# Fitting a helical binder to a Lactococcus transcriptional regulator

This site on a Lactococcus transcriptional regulator mixes aromatic and aliphatic side chains with amides and charged groups. A binder must cover the nonpolar surface closely without stranding polar groups that would otherwise be solvated by water.

Target sequence: MKFNIINAIRTNNFNDPDIQNKLISSWNDNQNLVKEAFTMGKTVFGVYHEYESNYKGDYSFSIGIEDFLKGKYDCSSYAWKKYEIDTSDKLGILNTWKIIWDAEEKGNLTRIYDFDLEVYDPNGKIYILVAYR

The starting design is an 82-residue minibinder whose first helix provides most of the interface.

Starting sequence: MSPKKRFVFLFFLFVLASLYVMILAEQAKNDIDDEDNSDVLHDALEDYKDDFKEYAKEDFDFDDEEFEELIEDLKEIIDSFR

Structure prediction before any mutation:
């Protein structure tokens, strides 16, 4: 998969009192581009990247749009741990991040922390990809 | 904000953001451009409220007052959309 980002915000899960505005406004401010991408049959990404350290440090969040021909971000360079989201579970996304962070804290997952993805395909499938070694 | 409230807030925020993307995907299927989605997100949050409540109370021992405060914080975010 290849994609380009359309925005960037800088935040921290635990120290940024404005994280809610930054994350939700990213999607809201770019909603027409995201809808256009889905209409064209393109995959959309929540992109976590430019990590200061791990999930406790500062990072950038971006919206990514699939671009097979001209995408600057290339997923082929890494091994990915894939977590499929059961969309019938309203808490699926949060339970999955909880599993990821717990596995990392226990030493059962060693993350690379280059970029990690929430993947939204145009058919309604959702999954998380974390780069690991 | 207490560490437990911050942790639960962060996770509910991830759910809300993902829910918004799912709303945008559905709107794309119906060819809807430029929409103020605050009402749609309010309705979705009410639909998710019982699941959020169970998570907050069962896993993090929130009482009813702590939970309602967190839900009001989320509603303020939705209301801040322009």
């Amino acid at each position: 998969m290849k994609f380009n980002i359309i925005n960037a915000i800088r935040t921290n899960n635990f120290n940024d009192p404005d994280i809610q505005n930054k994350l939700i406004s990213s999607w809201n401010d770019n909603q027409n581009l995201v809808k256009e991408a889905f209409t064209m049959g393109k995959t959309v990404f929540g992109v976590y990247h430019e990590y200061e350290s791990n999930y406790k440090g500062d990072y950038s969040f971006s919206i990514g749009i699939e671009d097979f021909l001209k995408g600057k971000y290339d997923c082929s360079s890494y091994a990915w741990k894939k977590y499929e989201i059961d969309t019938s579970d309203k808490l699926g996304i949060l339970n999955t991040w909880k599993i990821i962070w717990d596995a990392e804290e226990k030493g059962n997952l060693t993350r690379i922390y280059d970029f990690d993805l929430e993947v939204y395909d145009p058919n309604g499938k959702i999954y998380i990809l974390v780069a690991y070694r | 904000m207490s560490p437990k409230k911050r942790f639960v807030f962060l996770f509910f925020l991830f759910v809300l953001a993902s829910l918004y993307v799912m709303i945008l995907a559905e709107q794309a299927k119906n060819d809807i451009d430029d929409e103020d989605n605050s009402d749609v997100l309010h309705d979705a949050l009410e639909d998710y409220k019982d699941d959020f409540k169970e998570y907050a109370k069962e896993d993090f021992d929130f009482d009813d007052e702590e939970f309602e405060e967190l839900i009001e914080d989320l509603k303020e975010i939705i209301d801040s959309f322009r």

All structures and binding effects described here come from computer prediction, not from experiment. Each mutant is made from the current lead, initially the starting design, and compared with it.

## 1. Val15Phe/Ala17Ser

This pair is predicted to weaken binding. Phe15 meets the same target residues as valine, Ile93 and Leu94, while Ser17 only grazes the target. Binder Asp47 loses its salt bridge to target Lys90. The added bulk and hydroxyl find no substantial new partners, though neither can be blamed individually.

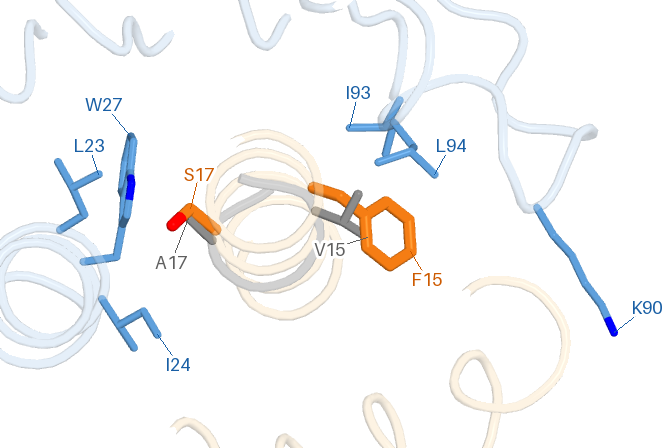
Val15Phe/Ala17Ser near target Trp27, Ile93 and Leu94, with old side chains gray, new ones orange and target residues blue. Throughout, dashed lines are the polar contacts of just the one model drawn; the description keeps to bonds found in a majority of the models.

## 2. Leu24Met

Leu24Met is predicted to be harmful. Methionine keeps leucine's contacts with target Gln31, Val34 and Lys35 and adds Trp27, but the binder's loop loses backbone hydrogen bonds to target Asn32 and Lys35. Branched leucine may seat this region better than a flexible chain.

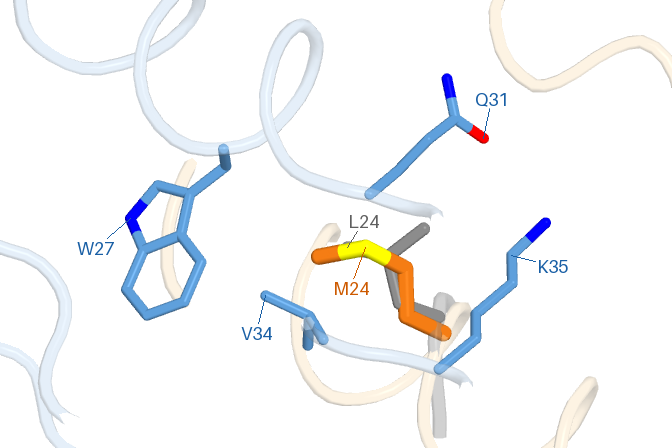
Leu24Met beside target Trp27, Gln31, Val34 and Lys35.

## 3. Ser80Met

The Ser80Met mutation is predicted to be advantageous. In the binder's third helix, serine scarcely reaches target Asn21. Methionine lies against both Asn21 and Ile24, and its backbone hydrogen-bonds to target Asn28. The longer, nonpolar chain probably covers surface that serine leaves open. This mutant becomes the current lead.

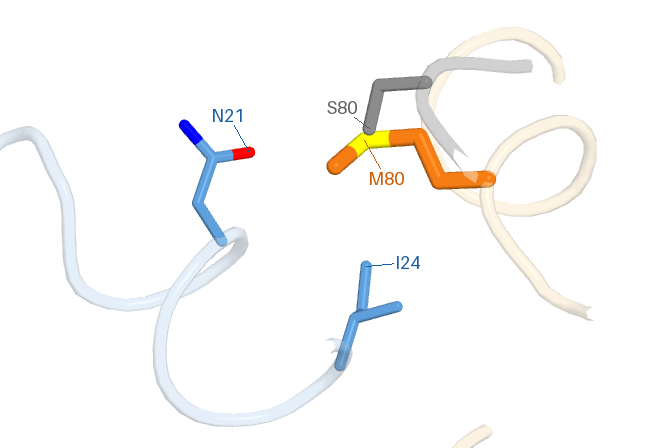
Ser80Met with target Asn21 and Ile24.

## 4. Ala25Asp

Ala25Asp is predicted to be damaging. Alanine rests on target Phe38; aspartate also reaches Pro122 and hydrogen-bonds to the target backbone at Gly124. That bond may not repay the cost of stripping water from a carboxylate between nonpolar rings.

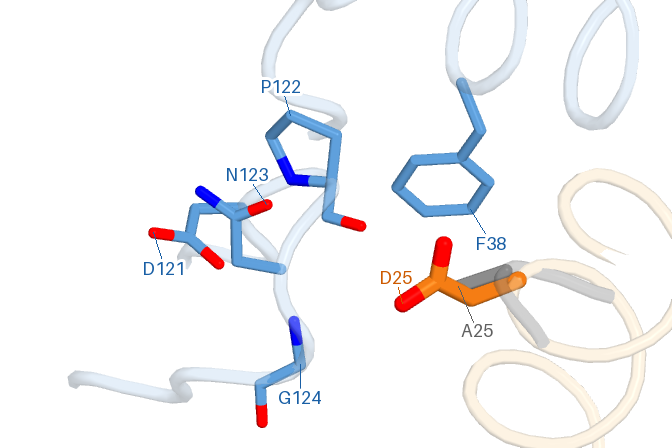
Ala25Asp near target Phe38, Pro122 and Gly124.

## 5. Ser18Tyr

Ser18Tyr is predicted to be tolerated. Serine touches target Ile93 and hydrogen-bonds to target Tyr120. Tyrosine keeps Ile93 but exchanges Tyr120 for Ile126, apparently an even trade of polar for nonpolar contact. The lead retains serine.

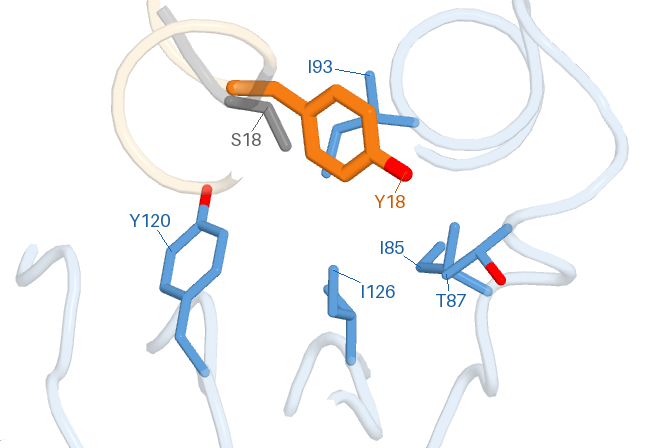
Ser18Tyr among target Ile93, Tyr120 and Ile126.

## 6. Ile77Ala/Met80Gln

Together, these mutations are predicted to be harmless. Both positions lose target Ile24, and Gln80 only brushes target Asn21. Binder Phe7 and Leu10 meanwhile gain contact with target Trp101, which might compensate. Methionine is evidently dispensable in this combination, but the lead keeps Ile77 and Met80.

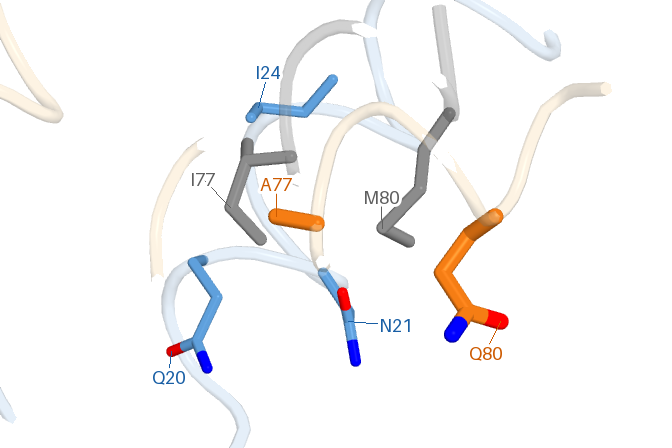
Ile77Ala/Met80Gln opposite target Gln20, Asn21 and Ile24.

## 7. Phe12Tyr/Val21Ile

This double mutant is predicted to be severely damaging, and no reliable bound arrangement emerges. In the lead, Phe12 lightly touches target Leu91 and Leu94, while Val21 nestles against target Trp27, Phe38 and Tyr120. An extra methyl could crowd those rings, or a hydroxyl could be ill suited to the leucines; the cause remains unresolved.

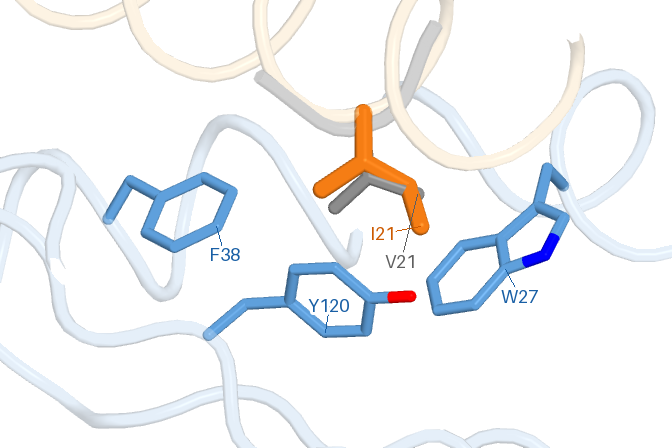
Val21Ile with target Trp27, Phe38 and Tyr120.

## 8. Asn37Gln

Lengthening the amide with Asn37Gln is predicted to weaken binding. Asparagine, in the binder's second helix, hardly meets target Gln31. Glutamine hydrogen-bonds to it and touches target Asn28, but binder Arg82 loses its backbone bond to Gln31. The new bond may merely displace an existing one.

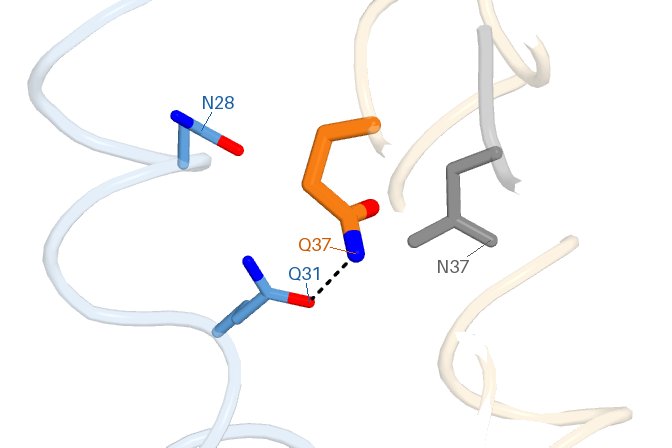
Asn37Gln beside target Asn28 and Gln31.

## 9. Leu13Val/Ala17Arg

Leu13Val/Ala17Arg is predicted to strengthen binding. Valine keeps target Gln20 but withdraws from Leu23 and Ile24. Where alanine only skims target Trp27, arginine lies against the ring, hydrogen-bonds to target Tyr48 and Tyr120, and forms a salt bridge with target Glu118.

Arginine suits such surroundings because its hydrocarbon stem can cover an aromatic face while its charged tip reaches polar partners. The smaller valine, one helical turn away, may make room for it, although the two effects are not separated. Both mutations enter the current lead.

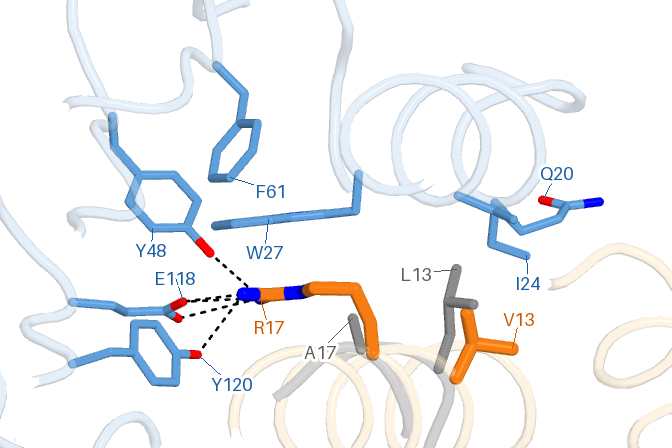
Leu13Val/Ala17Arg among target Gln20, Trp27, Tyr48, Glu118 and Tyr120.

## 10. Arg6Glu/Ser18Gln

The prediction for this pair is a marked weakening of binding. Arg6 donates a hydrogen bond to the target backbone at Asp16, whereas glutamate makes no lasting contact. Gln18 bonds to the target backbone at Asp89 and Ile93, but positions 17 and 18 both lose their hydrogen bonds to target Tyr120. Either the charge reversal or this rearrangement could be responsible.

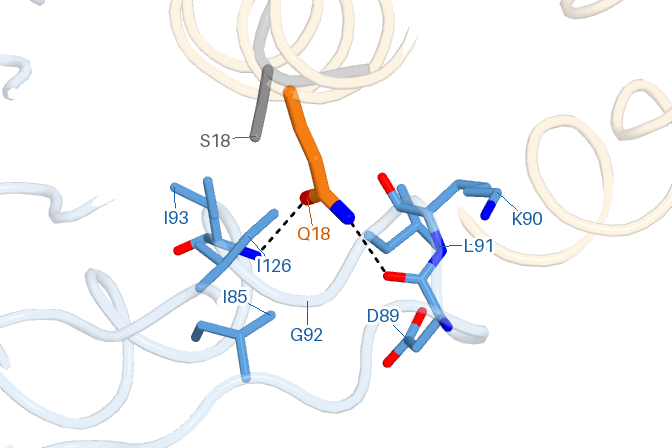
Ser18Gln near target Asp89, Lys90 and Ile93.

## 11. Ala25Leu

Ala25Leu is predicted to be harmless. Leucine keeps alanine's contact with target Phe38 and extends to Pro122, without a net benefit. Since a larger residue fits, the earlier aspartate penalty probably reflects charge more than size. Alanine stays in the lead.

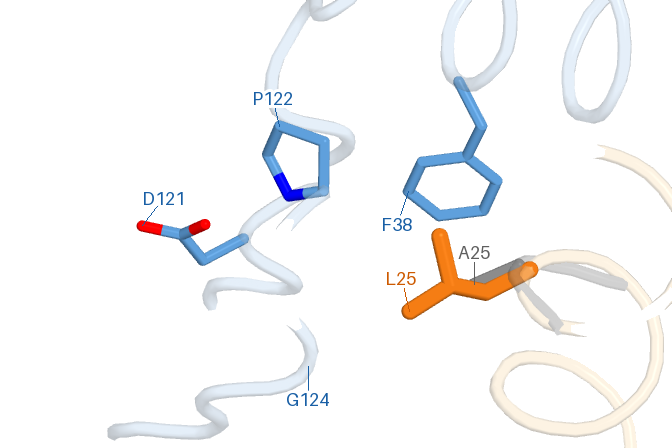
Ala25Leu against target Phe38 and Pro122.

## 12. Met22Ile

Binding is predicted to be essentially unchanged by Met22Ile. Both side chains rest on target Ile126, suggesting that either nonpolar shape serves here. The mutation is not carried forward.

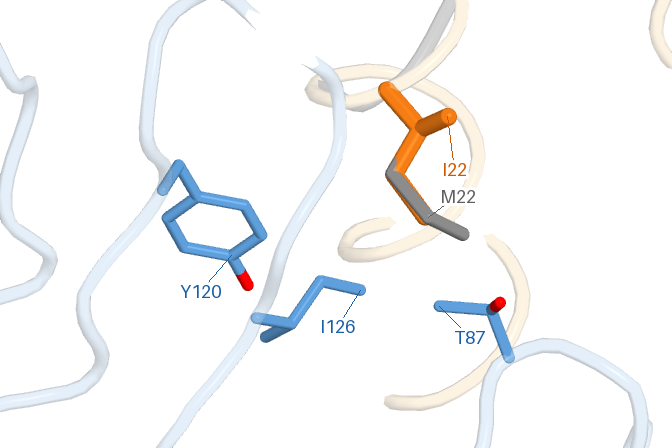
Met22Ile near target Tyr120 and Ile126.

## 13. Leu10Asn/Phe11Trp

These two mutations are predicted to be helpful. Asn10 replaces leucine's contact with target Ile19 by a hydrogen bond to target Gln20. Phe11 contacts target Leu94, whereas the broader tryptophan also spans Trp97, Lys98 and Trp101. Binder Phe14 gains target Ile93 and Trp97, although binder Arg6 loses its bond to the target backbone.

Wider aromatic coverage and a well-matched amide are both plausible contributors. The pair joins the current lead.

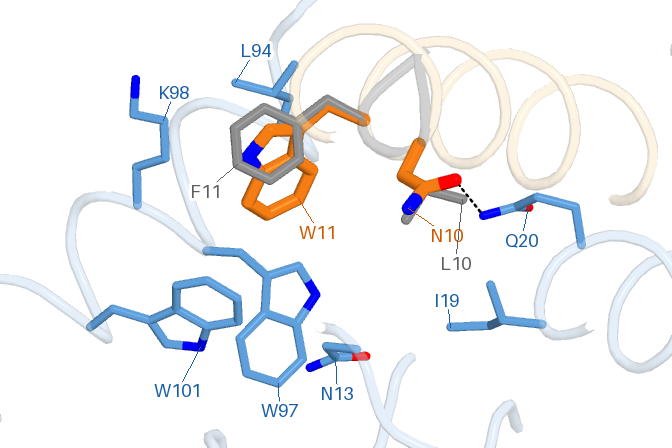
Leu10Asn/Phe11Trp with target Gln20, Leu94, Trp97, Lys98 and Trp101.

## 14. Ser18Lys

Ser18Lys is predicted to be tolerated. Lysine gives up serine's bond to target Tyr120 but hydrogen-bonds to target Tyr48 and pairs with target Glu118. Desolvating the charges may cancel what the salt bridge offers, and the lead is unchanged.

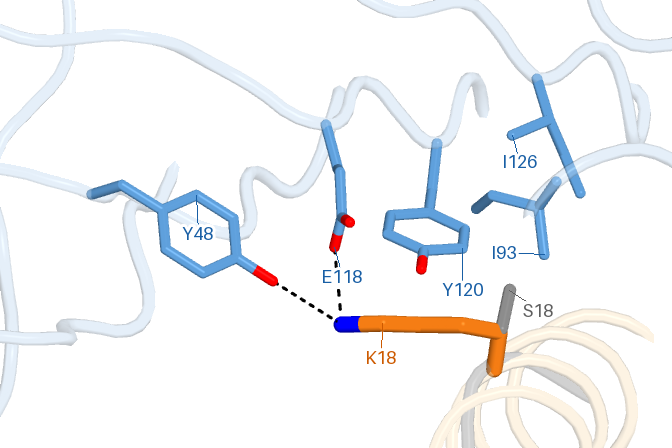
Ser18Lys near target Tyr48, Ile93 and Glu118.

## 15. Ser18Lys/Ala25Leu

Combined, these mutations are predicted to be neutral. Leu25 again reaches beyond target Phe38 to Pro122. Lys18 now lies along target Ile93 and Ile126 without a salt bridge, suggesting that it has no strongly preferred partner. Neither mutation is adopted.

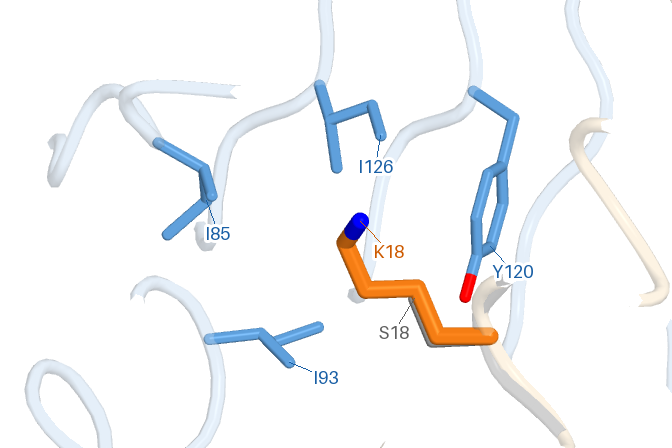
Ser18Lys among target Ile93, Tyr120 and Ile126.

## 16. Phe60Glu/Ile77Leu

This mutant is predicted to be harmful. Glu60 turns a marginal contact with target Lys98 into a salt bridge, and Leu77 keeps isoleucine's contacts with target Gln20 and Ile24. Binder Arg17, however, loses those same two partners, which it holds in the current lead. That shift, or the removal of a phenylalanine that may support the binder's fold, could outweigh the new ion pair.

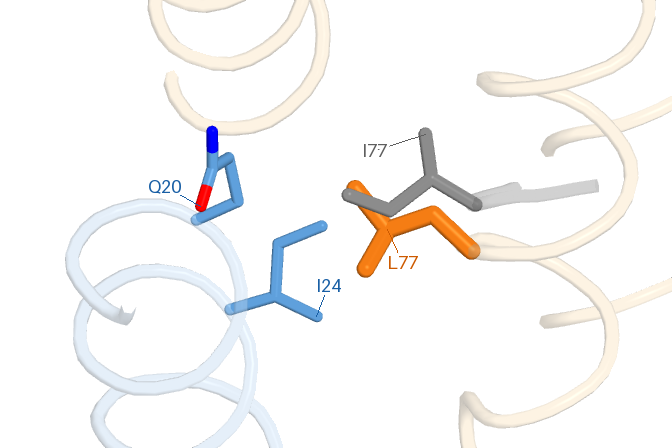
Ile77Leu opposite target Gln20 and Ile24.

## 17. Ser18Tyr

In the current lead, Ser18Tyr is again predicted to be harmless. The ring touches target Ile93, Tyr120 and Ile126 but lacks serine's hydrogen bond to Tyr120. Broader packing seems only to offset that loss, so serine remains.

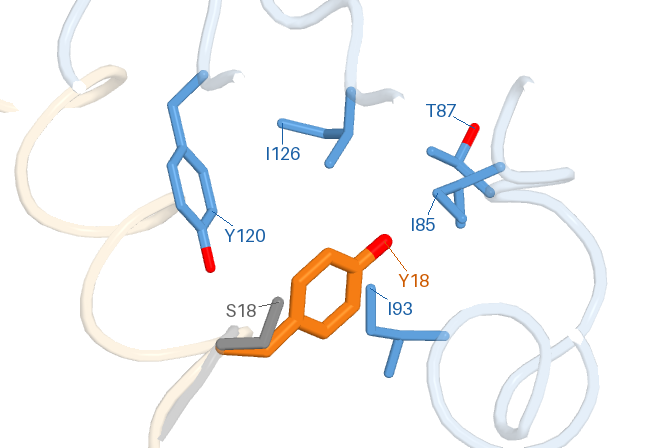
Ser18Tyr with target Ile93, Tyr120 and Ile126.

## 18. Asp47His/Asp59Trp

Replacing these aspartates is predicted to be strongly damaging. Asp47 and Asp59 lie loosely beside target Lys90 and Lys98, respectively. His47 makes no persistent contact, while Trp59 leans on Lys98; binder Arg17 and Met80 both lose target Ile24. Removing negative charge near the lysines may matter, but such light contacts do not readily explain so large an effect.

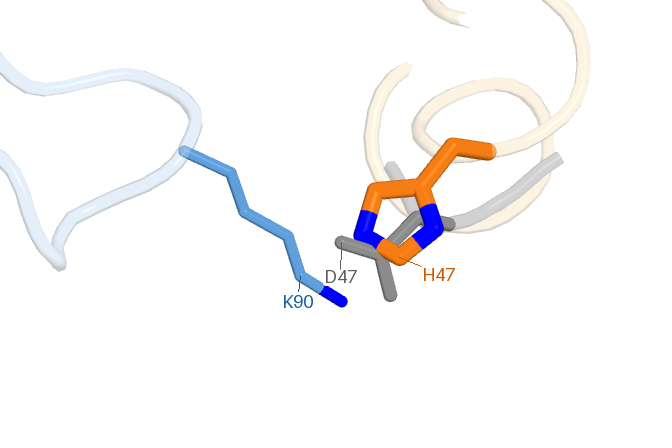
Asp47His near target Lys90.

## What the target wants from a binder

The best design overall is mutant 13, which carries Leu10Asn/Phe11Trp/Leu13Val/Ala17Arg/Ser80Met. It is predicted to bind far more strongly than the starting design, with a confidently modelled interface.

Final sequence: MSPKKRFVFNWFVFVLRSLYVMILAEQAKNDIDDEDNSDVLHDALEDYKDDFKEYAKEDFDFDDEEFEELIEDLKEIIDMFR

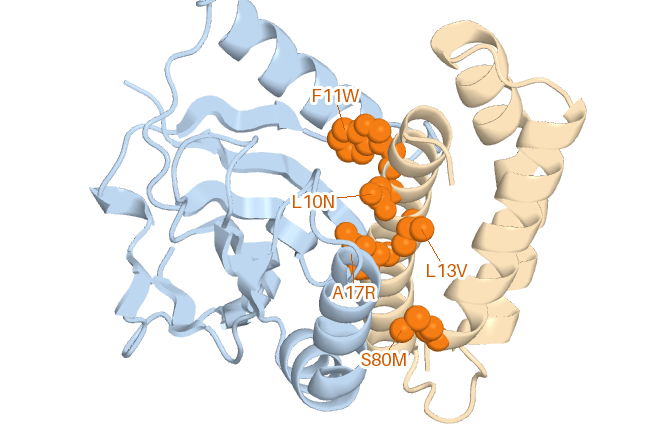
The final complex, with the target pale blue, the binder pale orange and side chains that differ from the start as orange spheres.

The predictions favor a first helix with aromatics at binder positions 11 and 14, covering the target surface from Ile93 to Trp101. Further along, they favor keeping compact Val21 against target Trp27, Phe38 and Tyr120, and Leu24 against Val34 and Lys35. On the third helix, methionine is preferred to serine at position 80, over target Ile24.

The favored polar residues come with companions: Asn10 with Trp11, and Arg17 with the small Val13. In the final model, both Asn10 and Arg17 hydrogen-bond to target Gln20, and Arg17 lies on target Leu23, Ile24 and Trp27, so its earlier salt bridge appears optional. Binder position 18 accepts serine, tyrosine or lysine, while positions 22 and 25 each accept more than one nonpolar shape.

The predictions argue against a carboxylate at binder position 25, methionine at 24 and glutamine at 37. The heaviest predicted penalties come from Phe12Tyr/Val21Ile, Arg6Glu/Ser18Gln and Asp47His/Asp59Trp, each judged only as a pair. An added hydrogen bond or salt bridge is not enough in itself to improve predicted binding, and must be weighed against the contacts it displaces.